User: The target is dienelactone hydrolase from Actinomycetes.

Target sequence: MATIALFHSALGVRPGITDAADRLRAAGHDVLVVDQYGGRAFDDYAEASAYVEEVGFPALMQAALDGVGELPDGFVAAGFSNGAGMAEYVATQRRCAGALLFSGALPLAVMGVPGWPAGVPVQIHHGERDPFRHQEWLDAFVAEVRSGGGEVELVEYPVAGHLFTDPSLPAEFDATAAEALWERALAFCDRVTS

Starting binder: MEVLFKRDKGNVPYVVFEFKGITAYIPLSSFDGKSDEEIEEKLARIVIRAGQDEETAEEKIEYYRENVGDPSLELEDLVRSILEVLLS

Predicted structure:
């Protein structure tokens, strides 16, 4: 059994997050969904972004650490969009088996981190036409992981959605890409925790 | 380019700066237990990760140590003085 800490997007714990947790649990993993919003969820990215700004990124970073405080070392840090940044941060502060990043990767500088932990593997899943895609940030983060001796894989999907695994967001959801993503993500979790 | 010290809604004190399109948020607790030299090195690494050339950052830290450094500074003033050199 592997332990996975799962961080949500800026939209909060939506059906896409509970579906992600359910898939990981069905594969035999123990999943801790870290709800940074106390049950609040959003349908609108502008409202969600305003909420993140109101709470403050440093508070979300600290809450991410607090949320995994009872987990023993060796868990997988996983997250969607903004939550990918939280997973990155947690992996720089705790001994993680790997980082599983969906629909984004933040430069380490955003979180005030000077480097990526040596040898910690990363798998990134990203839509090719995602309107939030930031290629320079992805390239910089991939280079950071490699400079620390970690393996990094960027898996890309020919979709335009940001949260394309969330069936409750029909304008973004892509069932074929979602199934391909989960096949690869589950394989990653098995590899890094075996 | 402005180095700001803030507290967020969770009352977490942090420094924030912008460099080359990256906004960096650094909790002040991340400096706990570090010497002035360790703080200099950490900030230089962060600015490099925001996009500064490594050789340039090293030169600026040497300049800081030789010409600006003040061992009497408290943490916020220390961090500000280092970042003002690195980000110049």
């Amino acid at each position: 059994m592997a332990t996975i800490a799962l961080f949500h997007s800026a939209l909060g714990v939506r059906p896409g997050i509970t579906d992600a947790a359910d898939r990981l649990r069905a594969a035999g993993h123990d999943v801790l969904v870290v709800d940074q919003y106390g049950g609040r969820a959003f349908d609108d990215y502008a409202e969600a972004s305003a909420y993140v700004e109101e709470v403050g990124f440093p508070a979300l970073m600290q809450a991410a650490l607090d949320g995994v405080g009872e987990l023993p070392d060796g868990f997988v840090a996983a997250g969607f969009s903004n939550g990918a940044g939280m997973a990155e941060y947690v992996a720089t502060q705790r001994r993680c088996a790997g980082a599983l990043l969906f629909s984004g990767a933040l430069p380490l500088a955003v979180m005030g981190v000077p480097g990526w932990p040596a040898g910690v593997p990363v798998q990134i899943h990203h839509g090719e036409r995602d309107p939030f895609r930031h290629q320079e940030w992805l390239d910089a983060f991939v280079a950071e992981v490699r400079s620390g001796g970690g393996e990094v894989e960027l898996v890309e999907y020919p979709v335009a959605g940001h949260l394309f695994t969330d069936p409750s967001l029909p304008a973004e959801f892509d069932a074929t890409a979602a199934e391909a993503l989960w096949e690869r993500a589950l394989a990653f979790c098995d590899r890094v925790t075996s | 380019m402005e180095v700001l010290f803030k507290r967020d809604k969770g009352n977490v004190p942090y420094v924030v700066f912008e460099f080359k399109g990256i906004t960096a948020y650094i909790p002040l607790s991340s400096f706990d237990g570090k010497s002035d030299e360790e703080i200099e090195e950490k900030l230089a690494r962060i600015v490099i990760r925001a996009g500064q050339d490594e050789e340039t950052a090293e030169e600026k830290i040497e300049y800081y140590r030789e010409n600006v450094g003040d061992p009497s500074l408290e943490l916020e003033d220390l961090v500000r003085s280092i970042l003002e050199v690195l980000l110049s």

All structures and effects on binding here are computed, and none has been tested experimentally.

True or false: swapping A50Y into the starting binder, our first template, changes binding very little.

Expert: True, as predicted. Binder A50, in helix 1, only grazes target A109. Y50 rests against target P170, but the binder adopts a different pose, so this is not simply an extra contact for the original interface. The template keeps A50.

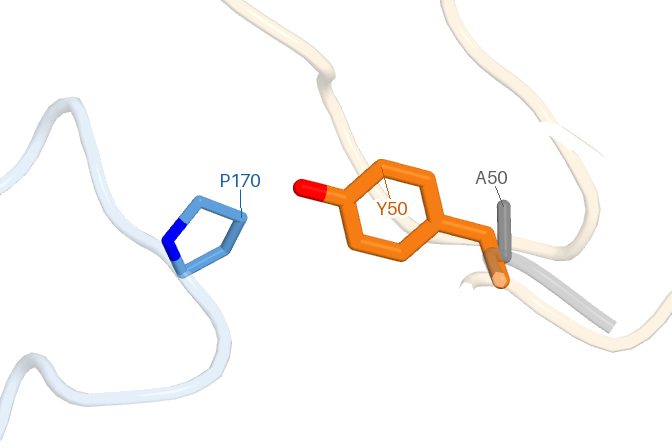
A50Y near target P170, with the old binder laid onto the new pose, the old side chain gray, the new one orange and target residues blue. Throughout, dashed lines are the polar contacts of just the one model drawn; only those that persist from model to model count as bonds in the text.

User: Does R49Y strengthen or weaken the complex?

Expert: It is predicted to weaken it greatly. Binder R49, in helix 1, hydrogen-bonds to the backbone of target P114 and lies against target E144, forming a salt bridge. Tyrosine lacks that charge and its rigid ring may fit poorly, though the variant has no reliable pose to inspect.

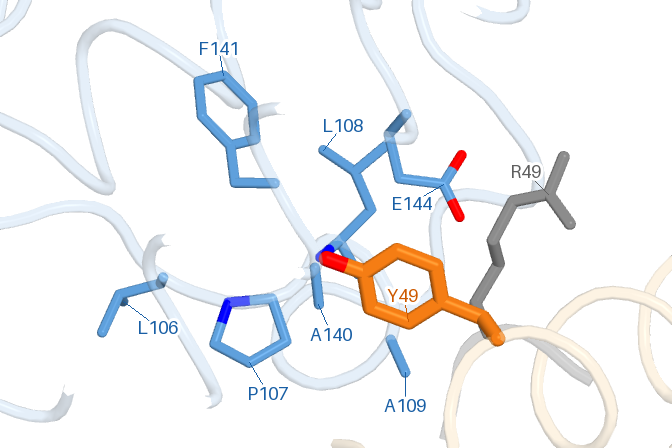
R49Y laid onto the template's pose, near target A109, F141 and E144.

User: Is it correct to say that A24F outperforms the template?

Expert: No, its predicted binding is far worse. Binder A24, in strand 3, just brushes target A109 and V110. With phenylalanine the binder cannot be placed confidently, which suggests too little room for a ring.

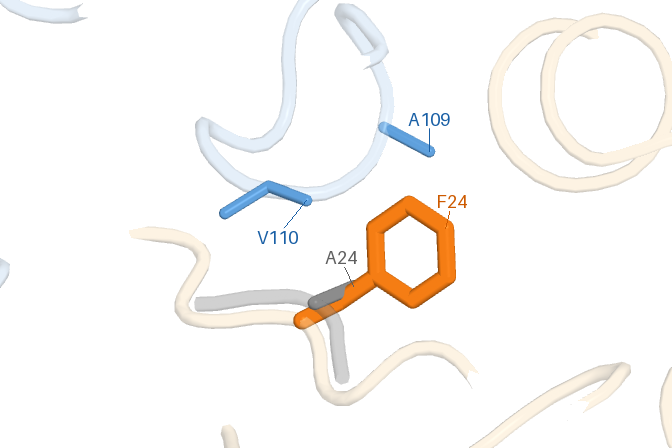
A24F laid onto the template's pose, near target A109 and V110.

User: Is A50W an improvement over the template?

Expert: No, it is a large predicted step backward. Alanine's light touch on target A109 gives way to an uncertain pose. Since tyrosine here changes the pose, the original arrangement probably cannot accommodate a large aromatic.

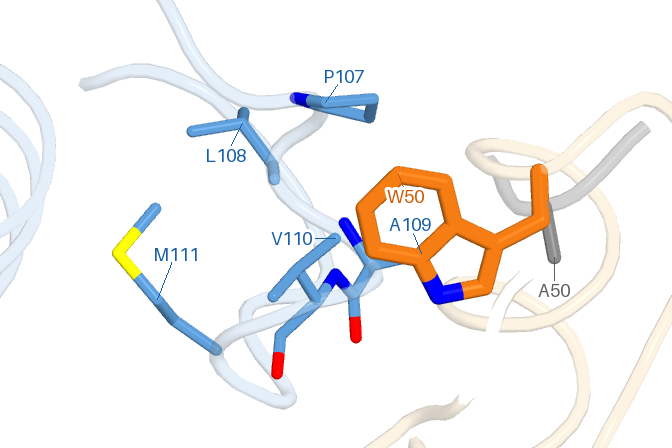
A50W laid onto the template's pose, near target P107 through M111.

User: Is the I26E variant a stronger or weaker binder than the template?

Expert: Much weaker, in the prediction. Binder I26, in strand 3, sits against target G112, while the variant finds no convincing pose. Glycine lets a partner approach closely, and burying a charge there is likely costly.

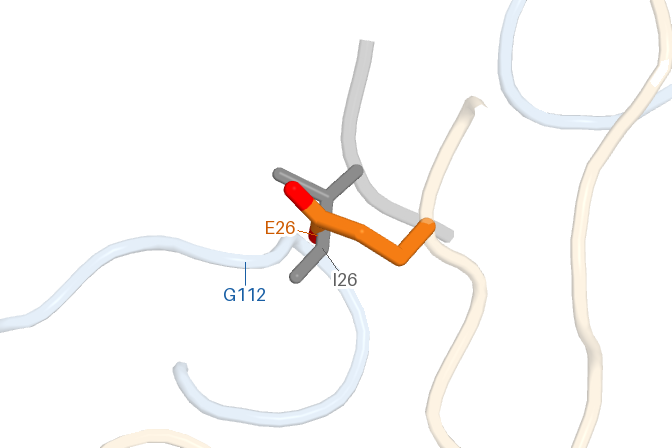
I26E beside target G112.

User: Is I22F a gain-of-affinity swap?

Expert: No, computed affinity drops sharply. Binder I22, in strand 3, nestles against target A109 and W137. F22 leaves the pose unresolved. Both side chains are hydrophobic, so size or shape is the likelier problem.

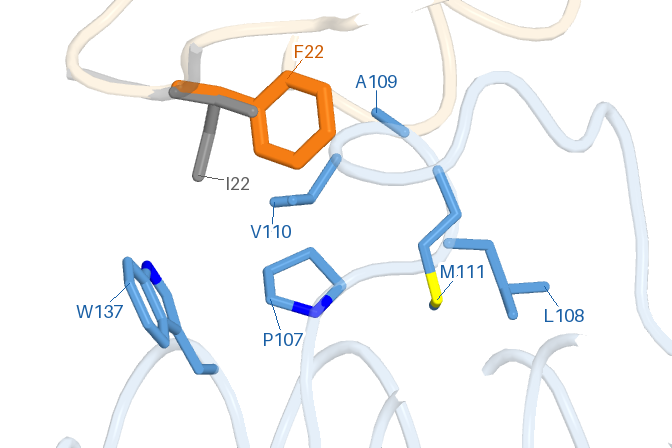
I22F laid onto the template's pose, near target A109, V110 and W137.

User: True or false: P27Y changes binding very little.

Expert: False; predicted binding deteriorates. Binder P27, in strand 3, contacts target M61. Y27 instead meets target P58 and Q62 and hydrogen-bonds to the P58 backbone. Binder I46 gains target V113, but binder D8 loses its contacts with target P58 and A59, including a hydrogen bond. The losses seem to outweigh the gains, and the starting binder remains the template.

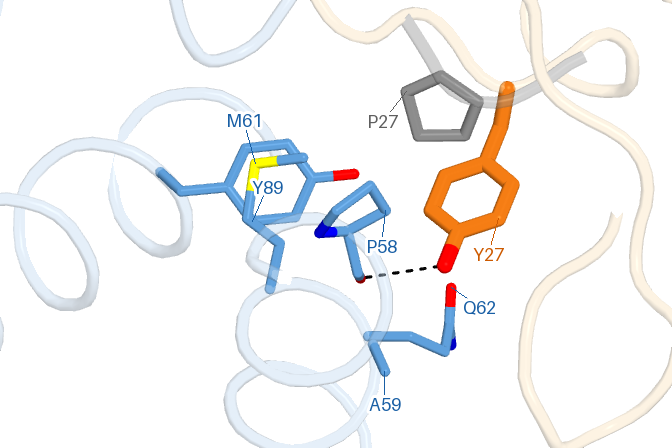
P27Y among target P58, M61 and Q62.

User: Does P27L strengthen or weaken the complex?

Expert: It strengthens the modelled complex greatly. Binder L27 keeps proline's contact with target M61 and also reaches P58, Q62 and Y89. Elsewhere, binder V12 meets target Q62, and binder Y25 gains a backbone hydrogen bond with target G112. Binder D8 loses its packing against target P58 and A59, and binder K9 its salt bridge with target E54.

Leucine appears to fill this largely hydrophobic patch well. Removing proline may also help the strand pair with the target, but P27Y shows that removal alone is not enough. The P27L variant becomes the template.

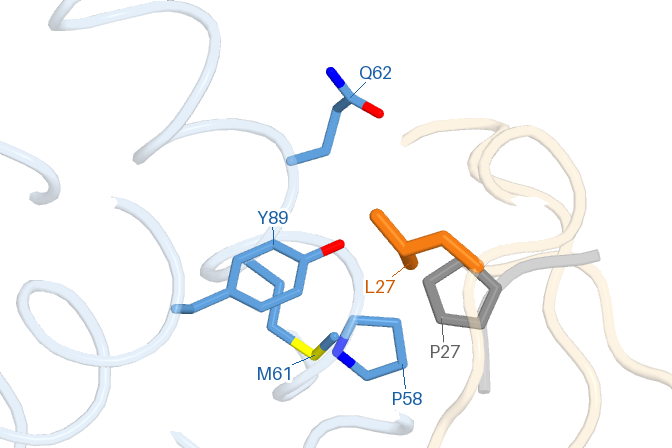
P27L among target P58, M61, Q62 and Y89.

User: Is it correct to say that adding K42F outperforms this template?

Expert: Yes, it is predicted to bind better. In binder helix 1, both K42 and F42 lean on target P114, but an aromatic face plausibly suits the proline ring better than a flexible, charged chain does. Binder D8 also regains packing with target A59, and binder I46 reaches target V113. K42F joins P27L in the template.

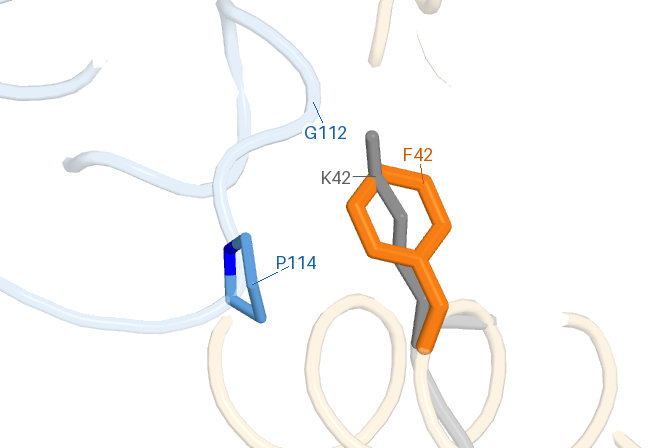
K42F beside target G112 and P114.

User: Is Y25K an improvement over the template?

Expert: No, it is a major predicted setback. Binder Y25, in strand 3, lies against target F57 and P58 while its backbone hydrogen-bonds to those of target V110 and G112. K25 retains these bonds and the P58 contact but loses F57. Backbone pairing apparently needs the support of the ring's packing.

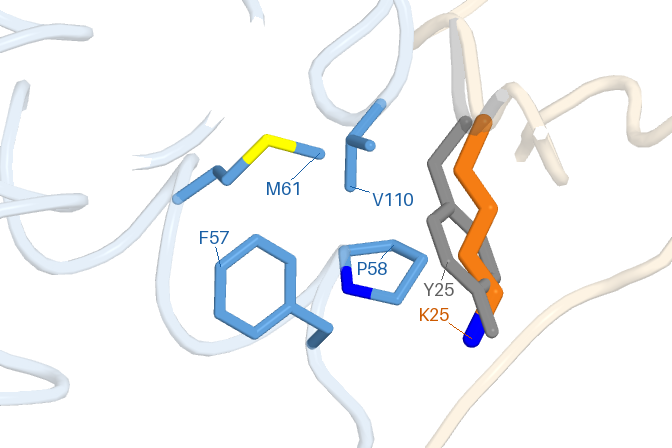
Y25K near target F57, P58 and V110.

User: Is the I61L variant a stronger or weaker binder?

Expert: Neither; it is predicted to be on par with the template. Binder position 61, in helix 2, makes no lasting target contact with either side chain, which fits the indifference. The template keeps I61.

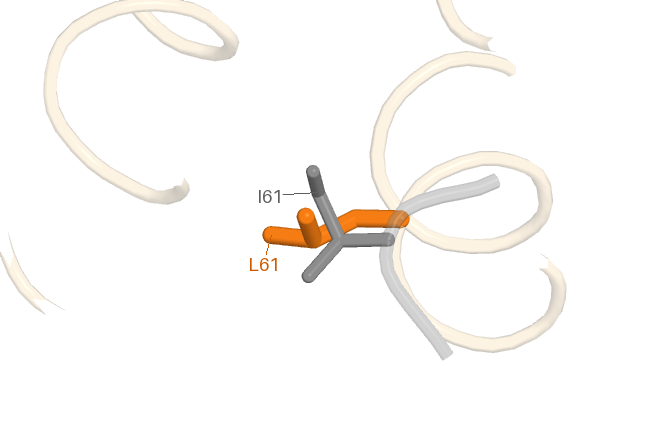
I61L, with no target residue close enough to be drawn.

User: Is L27Y a gain-of-affinity swap?

Expert: No, expected affinity falls steeply. Binder Y27 still touches target P58 and adds a hydrogen bond to its backbone, but gives up target M61, Q62 and Y89. Binder D8 loses its hold on target A59 and binder V12 leaves target Q62, although binder Y25 gains packing with target V110. As in the P27Y trial, tyrosine seems to fit poorly and disturb its neighbors.

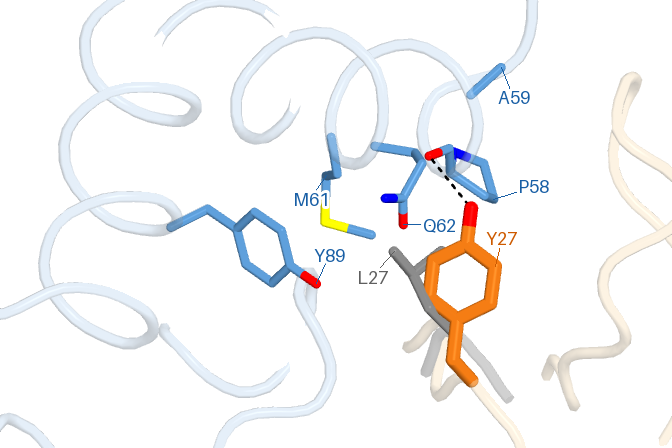
L27Y among target P58, M61, Q62 and Y89.

User: True or false: V12L changes binding very little.

Expert: True, according to the prediction. Binder V12, in strand 2, touches target Q62. The longer L12 also reaches target P58, while binder D8 loses packing against target A59. These changes may cancel, and the template keeps V12.

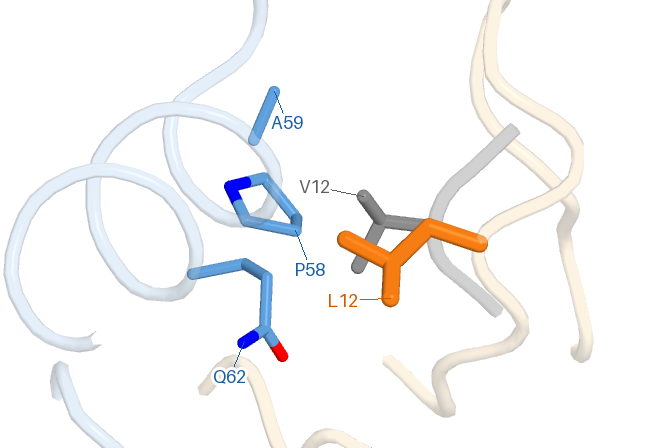
V12L near target P58, A59 and Q62.

User: Does I22W strengthen or weaken the complex?

Expert: It weakens the modelled complex severely. In this template, binder I22 rests on target A109, whereas W22 contacts target P107, V110 and W137. The contacts alone do not explain the drop, but together with I22F it suggests that aromatic bulk suits this position poorly.

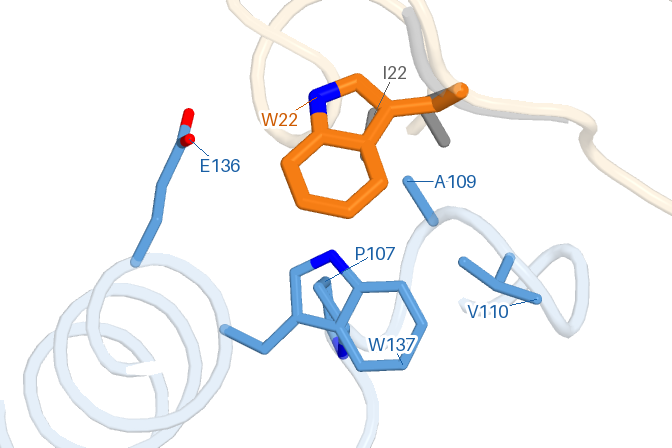
I22W near target P107, A109, V110 and W137.

User: Is it correct to say that R49G outperforms the template?

Expert: Yes, predicted binding improves. Binder R49 here touches target A109 and E144 and hydrogen-bonds to the target P114 backbone, without the salt bridge it makes in the starting binder. G49 merely skims target A109, while binder I22 regains target W137.

Losing contacts does not itself explain a gain. Removing bulk may let the neighboring surface settle, which would also fit the poor result for R49Y on the earlier template. R49G is carried forward.

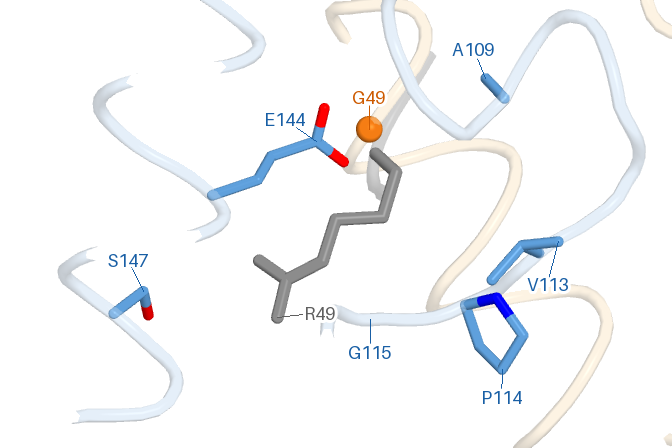
R49G near target A109, P114 and E144.

User: Which design is best overall, and what does this target want from a binder?

Expert: The best is P27L/K42F/R49G, which is predicted to bind far better than the start and has a confidently modelled interface.

Its sequence: MEVLFKRDKGNVPYVVFEFKGITAYILLSSFDGKSDEEIEEFLARIVIGAGQDEETAEEKIEYYRENVGDPSLELEDLVRSILEVLLS

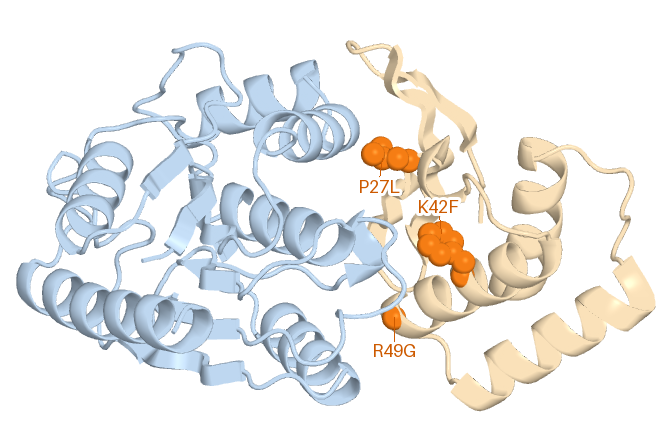
The whole final complex, with the target pale blue, the binder pale orange and the changes P27L/K42F/R49G as orange spheres.

The predictions favor a binder whose strand 3 pairs through the Y25 backbone with target V110 and G112, supported by well-fitted hydrophobic side chains. That means leucine at binder position 27 for target P58, M61, Q62 and Y89, the Y25 ring for target F57 and P58, I26 over target G112, and I22 against target V110 and W137.

In binder helix 1, they favor phenylalanine over lysine at 42 against target P114, and small residues at 49 and 50. Binder R45 also contacts P114, and binder I46 covers target A109 and G112 through P114. Binder D8, V12 and Y14 meet target A59, Q62 and P58, respectively. Of these supporting positions only 12 is varied, and valine and leucine serve about equally.

The predictions argue against large aromatics at binder positions 22, 24, 27 and 49, tryptophan at 50, lysine at 25 and glutamate at 26. On this surface, matching side-chain size and shape appears to matter more than adding bulk or an isolated hydrogen bond.